The target is a TlpA family protein disulfide reductase from a Chloroflexota bacterium.

Target sequence: MSCAARRAASAAVTVLLLTACGAAASSHAAITSSSRPAVTGRTLEGKAVTLASWRGHPVVLVFWGAWCGPCRDEQPRLNAAYARWTAHGVAFLGVDMRDDLGAALTFQRQLHVPYASVADPDVTIAAGYDIPAAPALAFIDAQGRVGDRVLGSLGVMSDAAFDQELSGLLRGS

Starting binder: RRPRVYFSEEDLDAFFEQAEEYLVPKGGDREEFRRLYDEFKRRAKKYDSRSIYRFYRKLRRKFYR

Folding the sequences together gives this model.
């Protein structure tokens, strides 16, 4: 039963899998990697959000807080990156770490942040991505796997390097 | 003027103040954390993303429960 793991698999699985536990695993193993940390929570406005809803699209996770000076300084560059990449099927999701809600909403208004953020008051989402501090980025491929992490975000990454990461993720999708 | 691709020391200090709060439990050895951080700053030629991430992983192994 648990080995079968609800074998709701595609048609390729039906042949000769009777004797191979490994074959069953190989046909159903696409989503169980620890390299796919979950994002489940609510936006700062209270809407439910899950990273799984962006399946099929590369995602840039932006780790920030209103208390973070360098996060504020880089936000115009992130807005420009959003404008460059959203038409190419790239999604952006902020992860608002350890923040006062009012301060976070004010940050978003003042800096005209064009994408939603999930609230991370306990830093559980950031910890799942091994992100200890803001600012930081995580580049997520179309299958939900973590490609690269950039501690320091655009403070340690040129716009050209940022674009190269996303071009690479789009080609791999 | 082109965008900075390396952390300033000021930005790096602010980043690792957060990392200290994240990694070091109450009653943990914050003096050792800061000593290791000061050593990293002295040895690093630049504060690029890979050097920062490698150093963070070393700290994580040492301090995170």
């Amino acid at each position: 039963m648990s080995c079968a793991a609800r074998r709701a698999a595609s048609a390729a699985v039906t042949v000769l899998l009777l004797t191979a536990c490994g074959a069953a695993a190989s046909s159903h193993a696409a989503i169980t990697s620890s390299s796919r940390p979950a994002v489940t929570g609510r936006t700062l406005e209270g809407k439910a959000v899950t990273l799984a809803s962006w399946r099929g699209h590369p995602v840039v996770l932006v780790f920030w807080g209103a208390w973070c000076g360098p996060c504020r300084d880089e936000q115009p560059r992130l807005n420009a990156a959003y404008a460059r990449w959203t038409a190419h099927g790239v999604a952006f999701l902020g992860v608002d770490m350890r923040d006062d809600l009012g301060a976070a909403l004010t940050f978003q208004r003042q800096l005209h942040v064009p994408y939603a953020s999930v609230a991370d008051p306990d830093v559980t989402i950031a910890a799942g991505y091994d992100i200890p501090a803001a600012p930081a980025l995580a580049f997520i491929d179309a299958q939900g796997r973590v490609g690269d992490r950039v501690l320091g975000s655009l403070g340690v990454m040129s716009d050209a390097a940022f674009d190269q990461e996303l071009s690479g993720l789009l080609r791999g999708s | 003027r082109r965008p900075r691709v390396y952390f300033s020391e000021e930005d790096l200090d602010a980043f690792f103040e957060q990392a200290e709060e994240y990694l070091v439990p109450k009653g943990g050895d914050r003096e050792e954390f800061r000593r290791l951080y000061d050593e990293f700053k002295r040895r690093a030629k630049k504060y690029d993303s890979r050097s920062i991430y490698r150093f963070y992983r070393k700290l994580r192994r040492k301090f995170y429960r």

All structures and binding changes here are computed predictions, unconfirmed by measurement.

Trial 1 combines F15Y and R57M. The binder's Phe15, in helix 1, rests on the target's Pro132, Ala133, Ala134, Pro135 and Leu151, while Arg57, in helix 3, makes no lasting contact. The predicted verdict is a large loss. The variant has no reliable placement on the target, and this trial alone cannot say which edit is responsible.

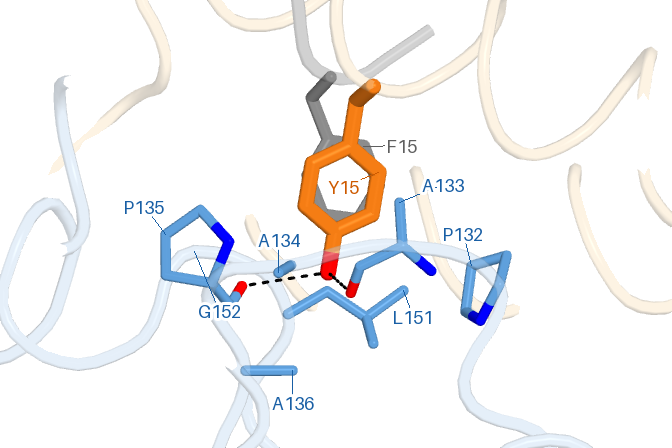
F15Y beside target residues Pro132 to Ala136, Leu151 and Gly152, with the old side chain gray, the new one orange and the target blue. Only one of the repeated predictions is pictured each time, with dashes for its possible hydrogen bonds; the text counts only contacts that most of the models share.

Trial 2 makes F15Y alone, adding a hydroxyl to the ring that sits on that nonpolar patch. With the parent, still the starting design, as baseline, predicted affinity drops sharply. Again no dependable pose emerges, so this edit suffices to explain the previous loss. The hydroxyl probably lacks either room or a hydrogen-bond partner there.

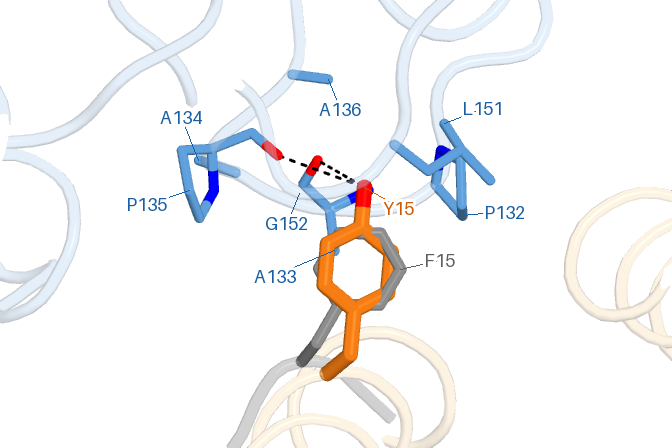
F15Y with target residues Pro132 to Ala136, Leu151 and Gly152.

Trial 3 pairs V5G with S49H. Val5, in the binder's opening loop, grazes the target's Gly155, Val156 and Met157; Ser49, in helix 3, lies against Val156. The prediction places the pair above the parent. Gly5 holds no contact, His49 meets the target's Val150 as well as Val156, and the binder's Phe7 gains Gly155. The imidazole may cover more surface, or glycine may let the loop settle, but the effects are not separated. This variant becomes the parent.

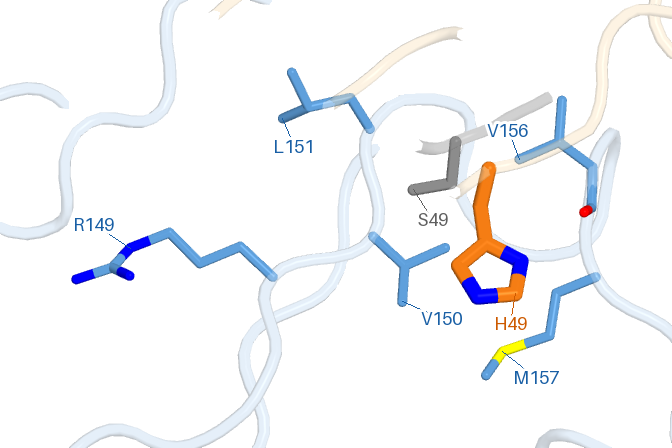
S49H with target residues Arg149 to Leu151, Val156 and Met157.

Trial 4 makes Y6F, D11R and R60E. In the parent, Tyr6 brushes the target's Gly155, Asp11 in helix 1 touches Pro70, and Arg60 in helix 3 forms a salt bridge with Asp130. The variant's predicted affinity sinks far below the parent's. The binder adopts a different pose: Arg11 takes over the bridge to Asp130 but lies near the target's positive Arg149, Glu60 moves to Cys68 and Pro70 and hydrogen-bonds to the Gly69 backbone, and Phe6 has no stable contact. The two charge reversals plausibly favor a poorer orientation.

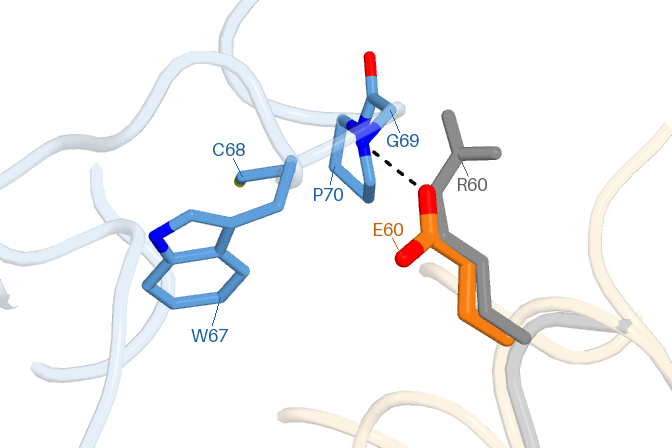
R60E near target residues Trp67 to Pro70, with the old binder laid onto the new pose.

Trial 5 joins F15L and Q18K. Phe15 covers the nonpolar patch, and Gln18, a helical turn away, leans on the target's Trp67 and Ala133 while hydrogen-bonding to the Ala134 backbone. The pair appears, in the model, to impair binding severely. No convincing pose remains. Leucine offers less surface than phenylalanine and lysine cannot reproduce an amide's hydrogen bonding, so either could contribute.

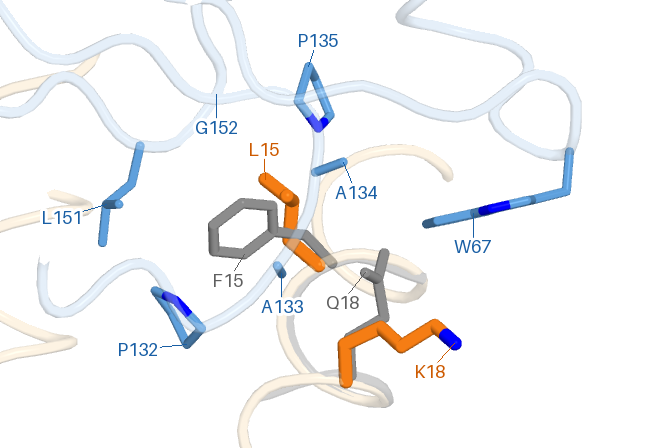
F15L and Q18K laid onto the parent's pose, with target residues Trp67, Pro132 to Pro135, Leu151 and Gly152.

Trial 6 introduces A19G and Y53W. Ala19, in helix 1, only skims the target's Pro132 and Ala133; Tyr53, in helix 3, lies on Leu151. The computed verdict is a heavy loss. The variant finds no settled position. Glycine may destabilize helix 1, since it tends to weaken helices, and the trial gives no separate reading on tryptophan.

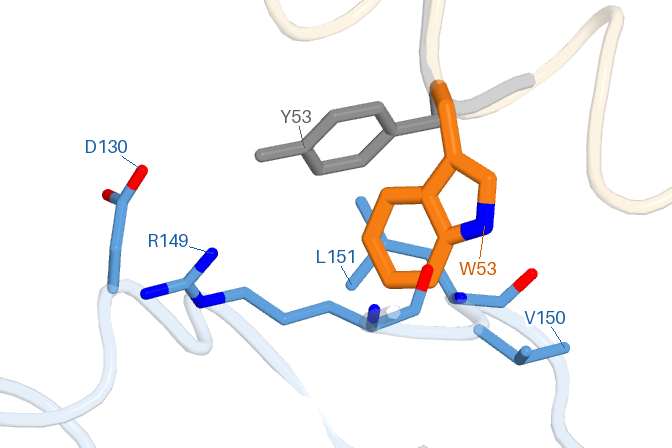
Y53W laid onto the parent's pose, with target residues Asp130 and Arg149 to Leu151.

Trial 7 makes F15R, Y53F and R57S. Phe15 and Tyr53 both touch the target's Leu151, and in this parent Arg57 forms a salt bridge with Asp130. Against the parent, the edits greatly lower predicted affinity. The pose becomes uncertain. Arg15 is the likeliest cause, since it brings a charge to a patch that does not accept even a hydroxyl, though no edit is isolated.

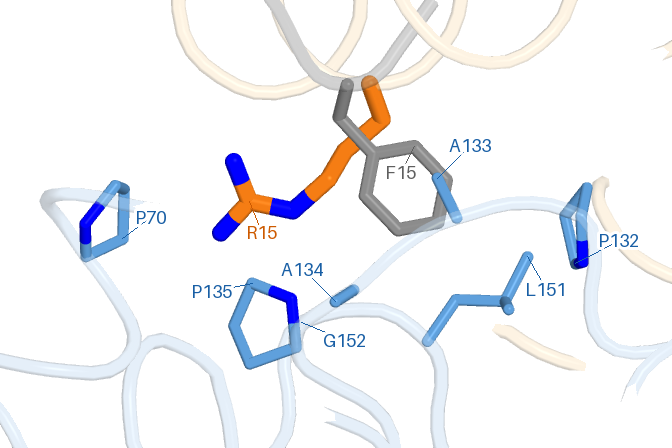
F15R with target residues Pro70, Pro132 to Pro135, Leu151 and Gly152.

Trial 8 makes H49M, replacing the ring that lies across the target's Val150 and Val156. The calculation places it far below the parent. Met49 keeps Val156 but loses Val150. One lost contact hardly explains so large a fall, but greater hydrophobicity evidently does not help, and the site may prefer a neutral polar group.

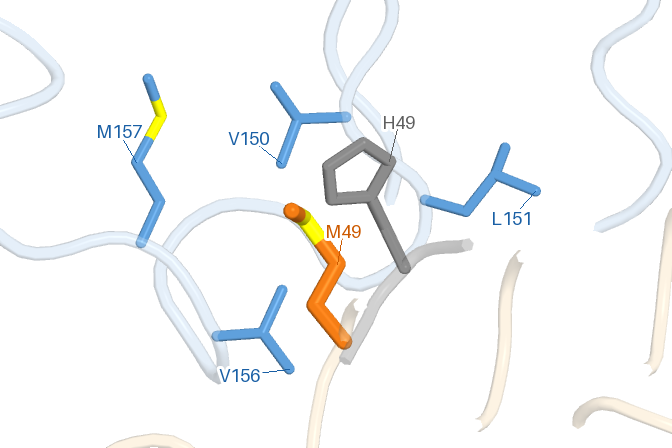
H49M with target residues Val150, Leu151, Val156 and Met157.

Trial 9 replaces three aromatics through F15L, Y22G and Y56E. Phe15 fills its patch, Tyr22 in helix 1 covers the target's Ala127 and Pro132, and Tyr56 in helix 3 contacts Asp130, Pro132 and Leu151, hydrogen-bonding to Asp130. The variant's modelled affinity falls below the parent's, though less drastically than in the earlier losses. Leu15 reaches Ala133, Leu151 and Gly152, Gly22 just brushes Pro132, and Glu56 keeps only Leu151. The binder's His49 trades Val150 for Met157, and Tyr53 leaves Leu151. Thinner packing probably accounts for the decline. Since Leu15 permits a pose here, suspicion in trial 5 shifts toward Q18K.

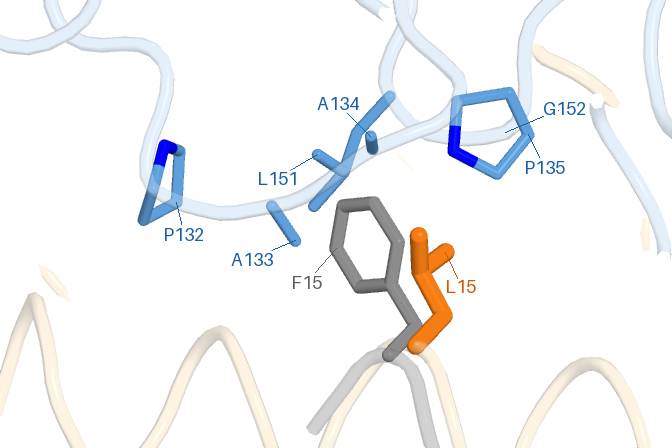
F15L with target residues Pro132 to Pro135, Leu151 and Gly152.

Trial 10 makes R60F, where the arginine both lies against the target's Asp130 and pairs with its charge. The edit is predicted to impair binding badly. The model can no longer place the binder reliably. A phenyl ring offers a carboxylate neither charge nor hydrogen bonds, which suggests that this salt bridge anchors helix 3.

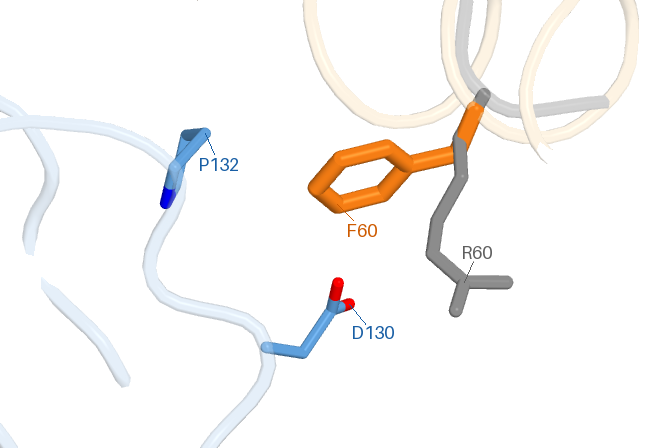
R60F laid onto the parent's pose, with target residues Asp130 and Pro132.

Trial 11 makes Q18I, exchanging the amide that sits by the target's Trp67 and Ala133 and bonds to the Ala134 backbone. The predicted verdict is a steep loss. No trustworthy pose is found. Isoleucine is shorter, branched and unable to hydrogen-bond through its side chain. Taken with Q18K, this suggests that the site needs glutamine's reach and neutral polar tip.

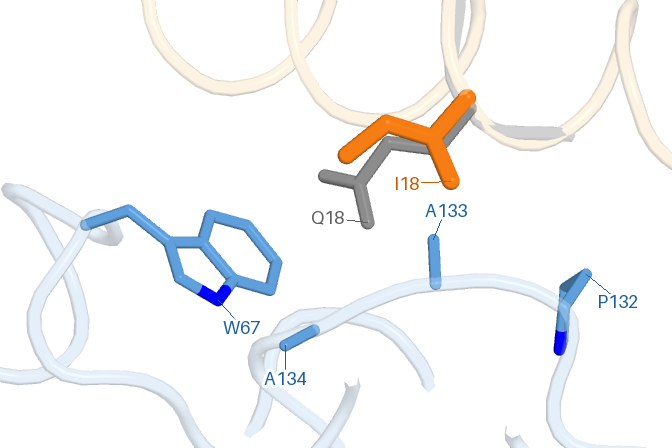
Q18I laid onto the parent's pose, with target residues Trp67 and Pro132 to Ala134.

Trial 12 combines Y6L, F7S and I52Q. Tyr6 grazes the target's Gly155 and Ile52, in helix 3, grazes Leu151 and Val156, whereas Phe7 in the opening loop nestles against Pro135, Gly152, Gly155 and Val156. Relative to the parent, computed affinity is much lower. The binder has no well-defined pose. Losing the Phe7 ring probably matters most, given its broad contact, though the other edits may share the cost.

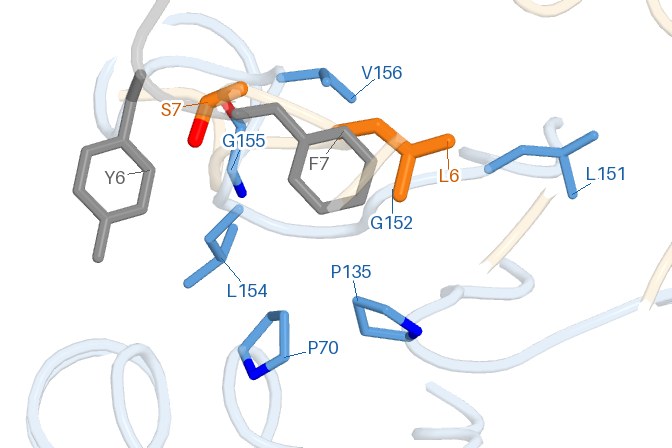
F7S and Y6L laid onto the parent's pose, with target residues Pro70, Pro135, Leu151, Gly152 and Leu154 to Val156.

Trial 13 makes H49D, again at the ring between the target's Val150 and Val156. The prediction puts it far beneath the parent. Asp49 only skims Val150 and Leu151, and the pose shifts, so that the binder's Phe7 loses Pro135 and Gly155 and its Asp11 loses Pro70. A carboxylate is costly to bury beside nonpolar side chains, which may explain the displacement.

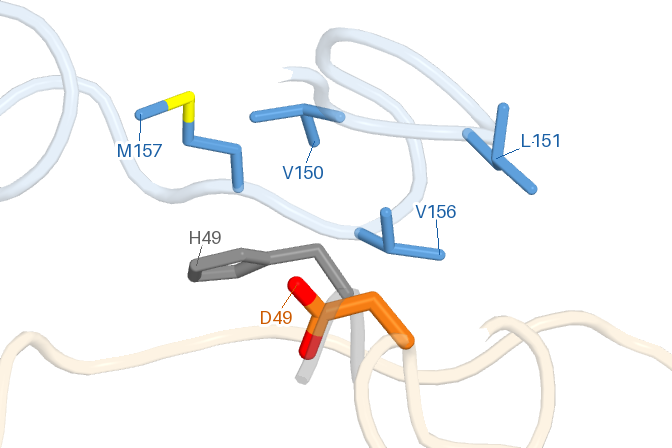
H49D with target residues Val150, Leu151, Val156 and Met157.

Trial 14 makes Y47L, H49S and R60K. Tyr47, in a binder loop, lightly touches the target's Val156, His49 spans Val150 and Val156, and Arg60 pairs with Asp130. The variant's expected affinity stays about level with the parent's. Leu47 makes no regular contact, Ser49 touches Val150 and hydrogen-bonds to the Leu151 backbone, and Lys60 keeps the salt bridge. Positive charge thus seems sufficient at 60, and histidine is not essential at 49. The parent is retained.

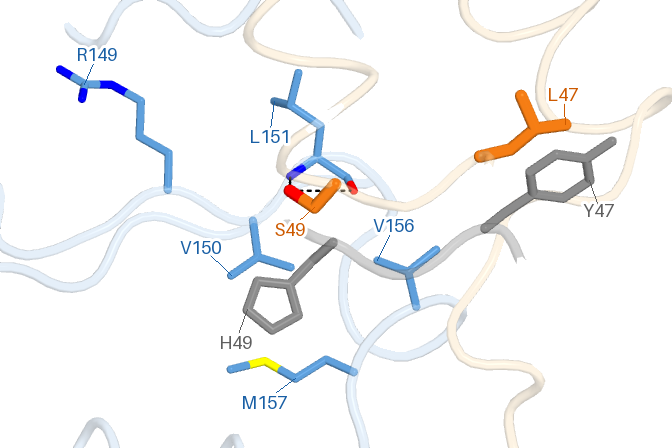
H49S and Y47L with target residues Arg149 to Leu151, Val156 and Met157.

Trial 15 makes R57K, changing an arginine that shares the target's Asp130 with Arg60. The edit appears to improve predicted binding. Lys57 has no lasting contact, so that second bridge looks dispensable. Elsewhere, the binder's Gly5 forms a backbone hydrogen bond to the target's Arg77, and Tyr6 settles against the same residue. The binder's Asp11 nears the like-charged Asp73, and Phe15 loses Pro132. The new loop contacts may supply the gain, but how the edit produces them is unclear. This variant becomes the parent.

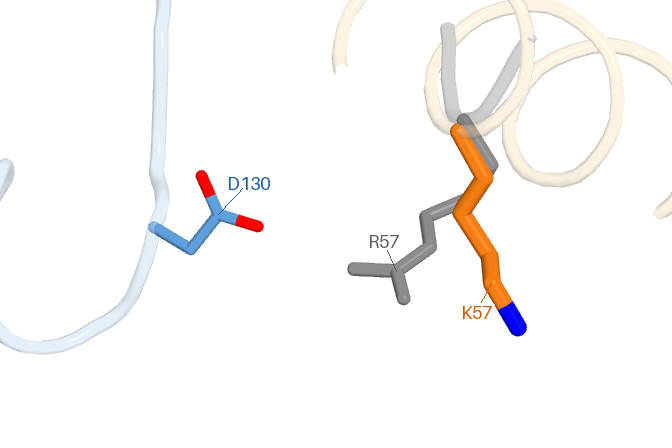
R57K with target residue Asp130.

Trial 16 combines R4K, Y53W and K57Q. Arg4, near the binder's N-terminus, brushes the target's Arg77, Tyr53 now lies on Arg149 and Leu151, and Lys57 has no regular partner. The computed verdict is a gain. Lys4 still only brushes Arg77, Gln57 stays free, Trp53 keeps both contacts, and the binder's Tyr22 adds the target's Ile131. The broader indole may cover Arg149 and Leu151 better, though no edit can be credited alone. Its acceptance here points toward A19G as the problem in trial 6, albeit with a different parent. All three edits are kept.

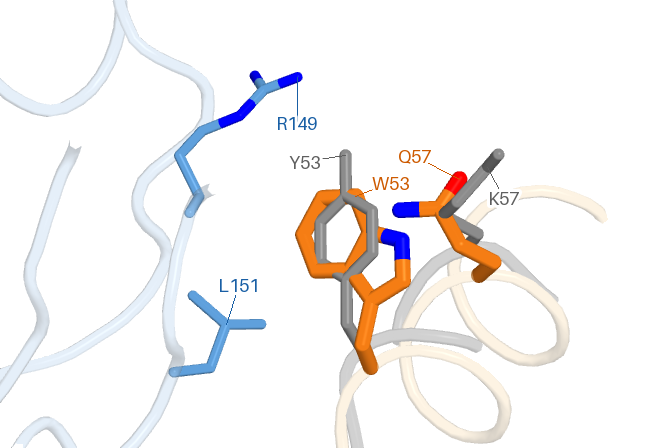
Y53W and K57Q with target residues Arg149 and Leu151.

This variant is the best overall, with a confidently modelled interface and predicted binding far better than the start's. Its net changes are R4K, V5G, S49H, Y53W and R57Q.

Final binder: RRPKGYFSEEDLDAFFEQAEEYLVPKGGDREEFRRLYDEFKRRAKKYDHRSIWRFYQKLRRKFYR

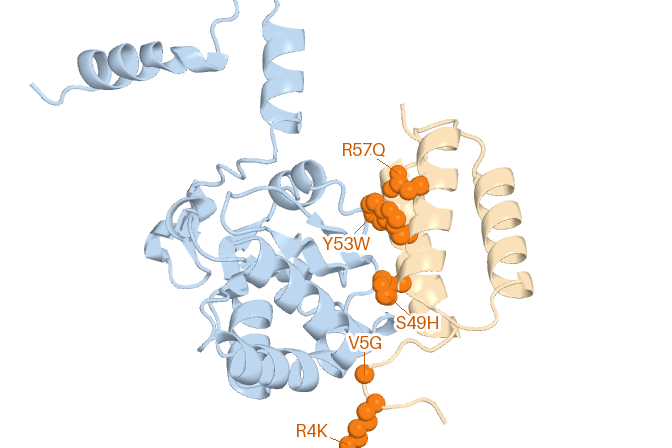
The whole final complex, with the target pale blue, the binder pale orange and side chains that differ from the start as orange spheres.

The predictions favor a binder that covers the target's nonpolar surface around Ala133 to Pro135, Leu151 and Val156 and holds its edges with specific polar contacts. Binder position 15 wants phenylalanine, without added hydroxyl or charge, and position 18 wants glutamine for the target's Ala134 backbone. Position 60 needs arginine or lysine facing the target's Asp130, while 57 needs no charge. At 49, histidine or serine suits the target's Val150 region, and methionine and aspartate should be avoided.

Combined edits give less certain support for keeping the binder's Phe7, Tyr22 and Tyr56, a large aromatic at 53, and the opening loop that meets the target's Arg77. They also argue against glycine within helix 1 and against reversing the charges at 11 and 60 together.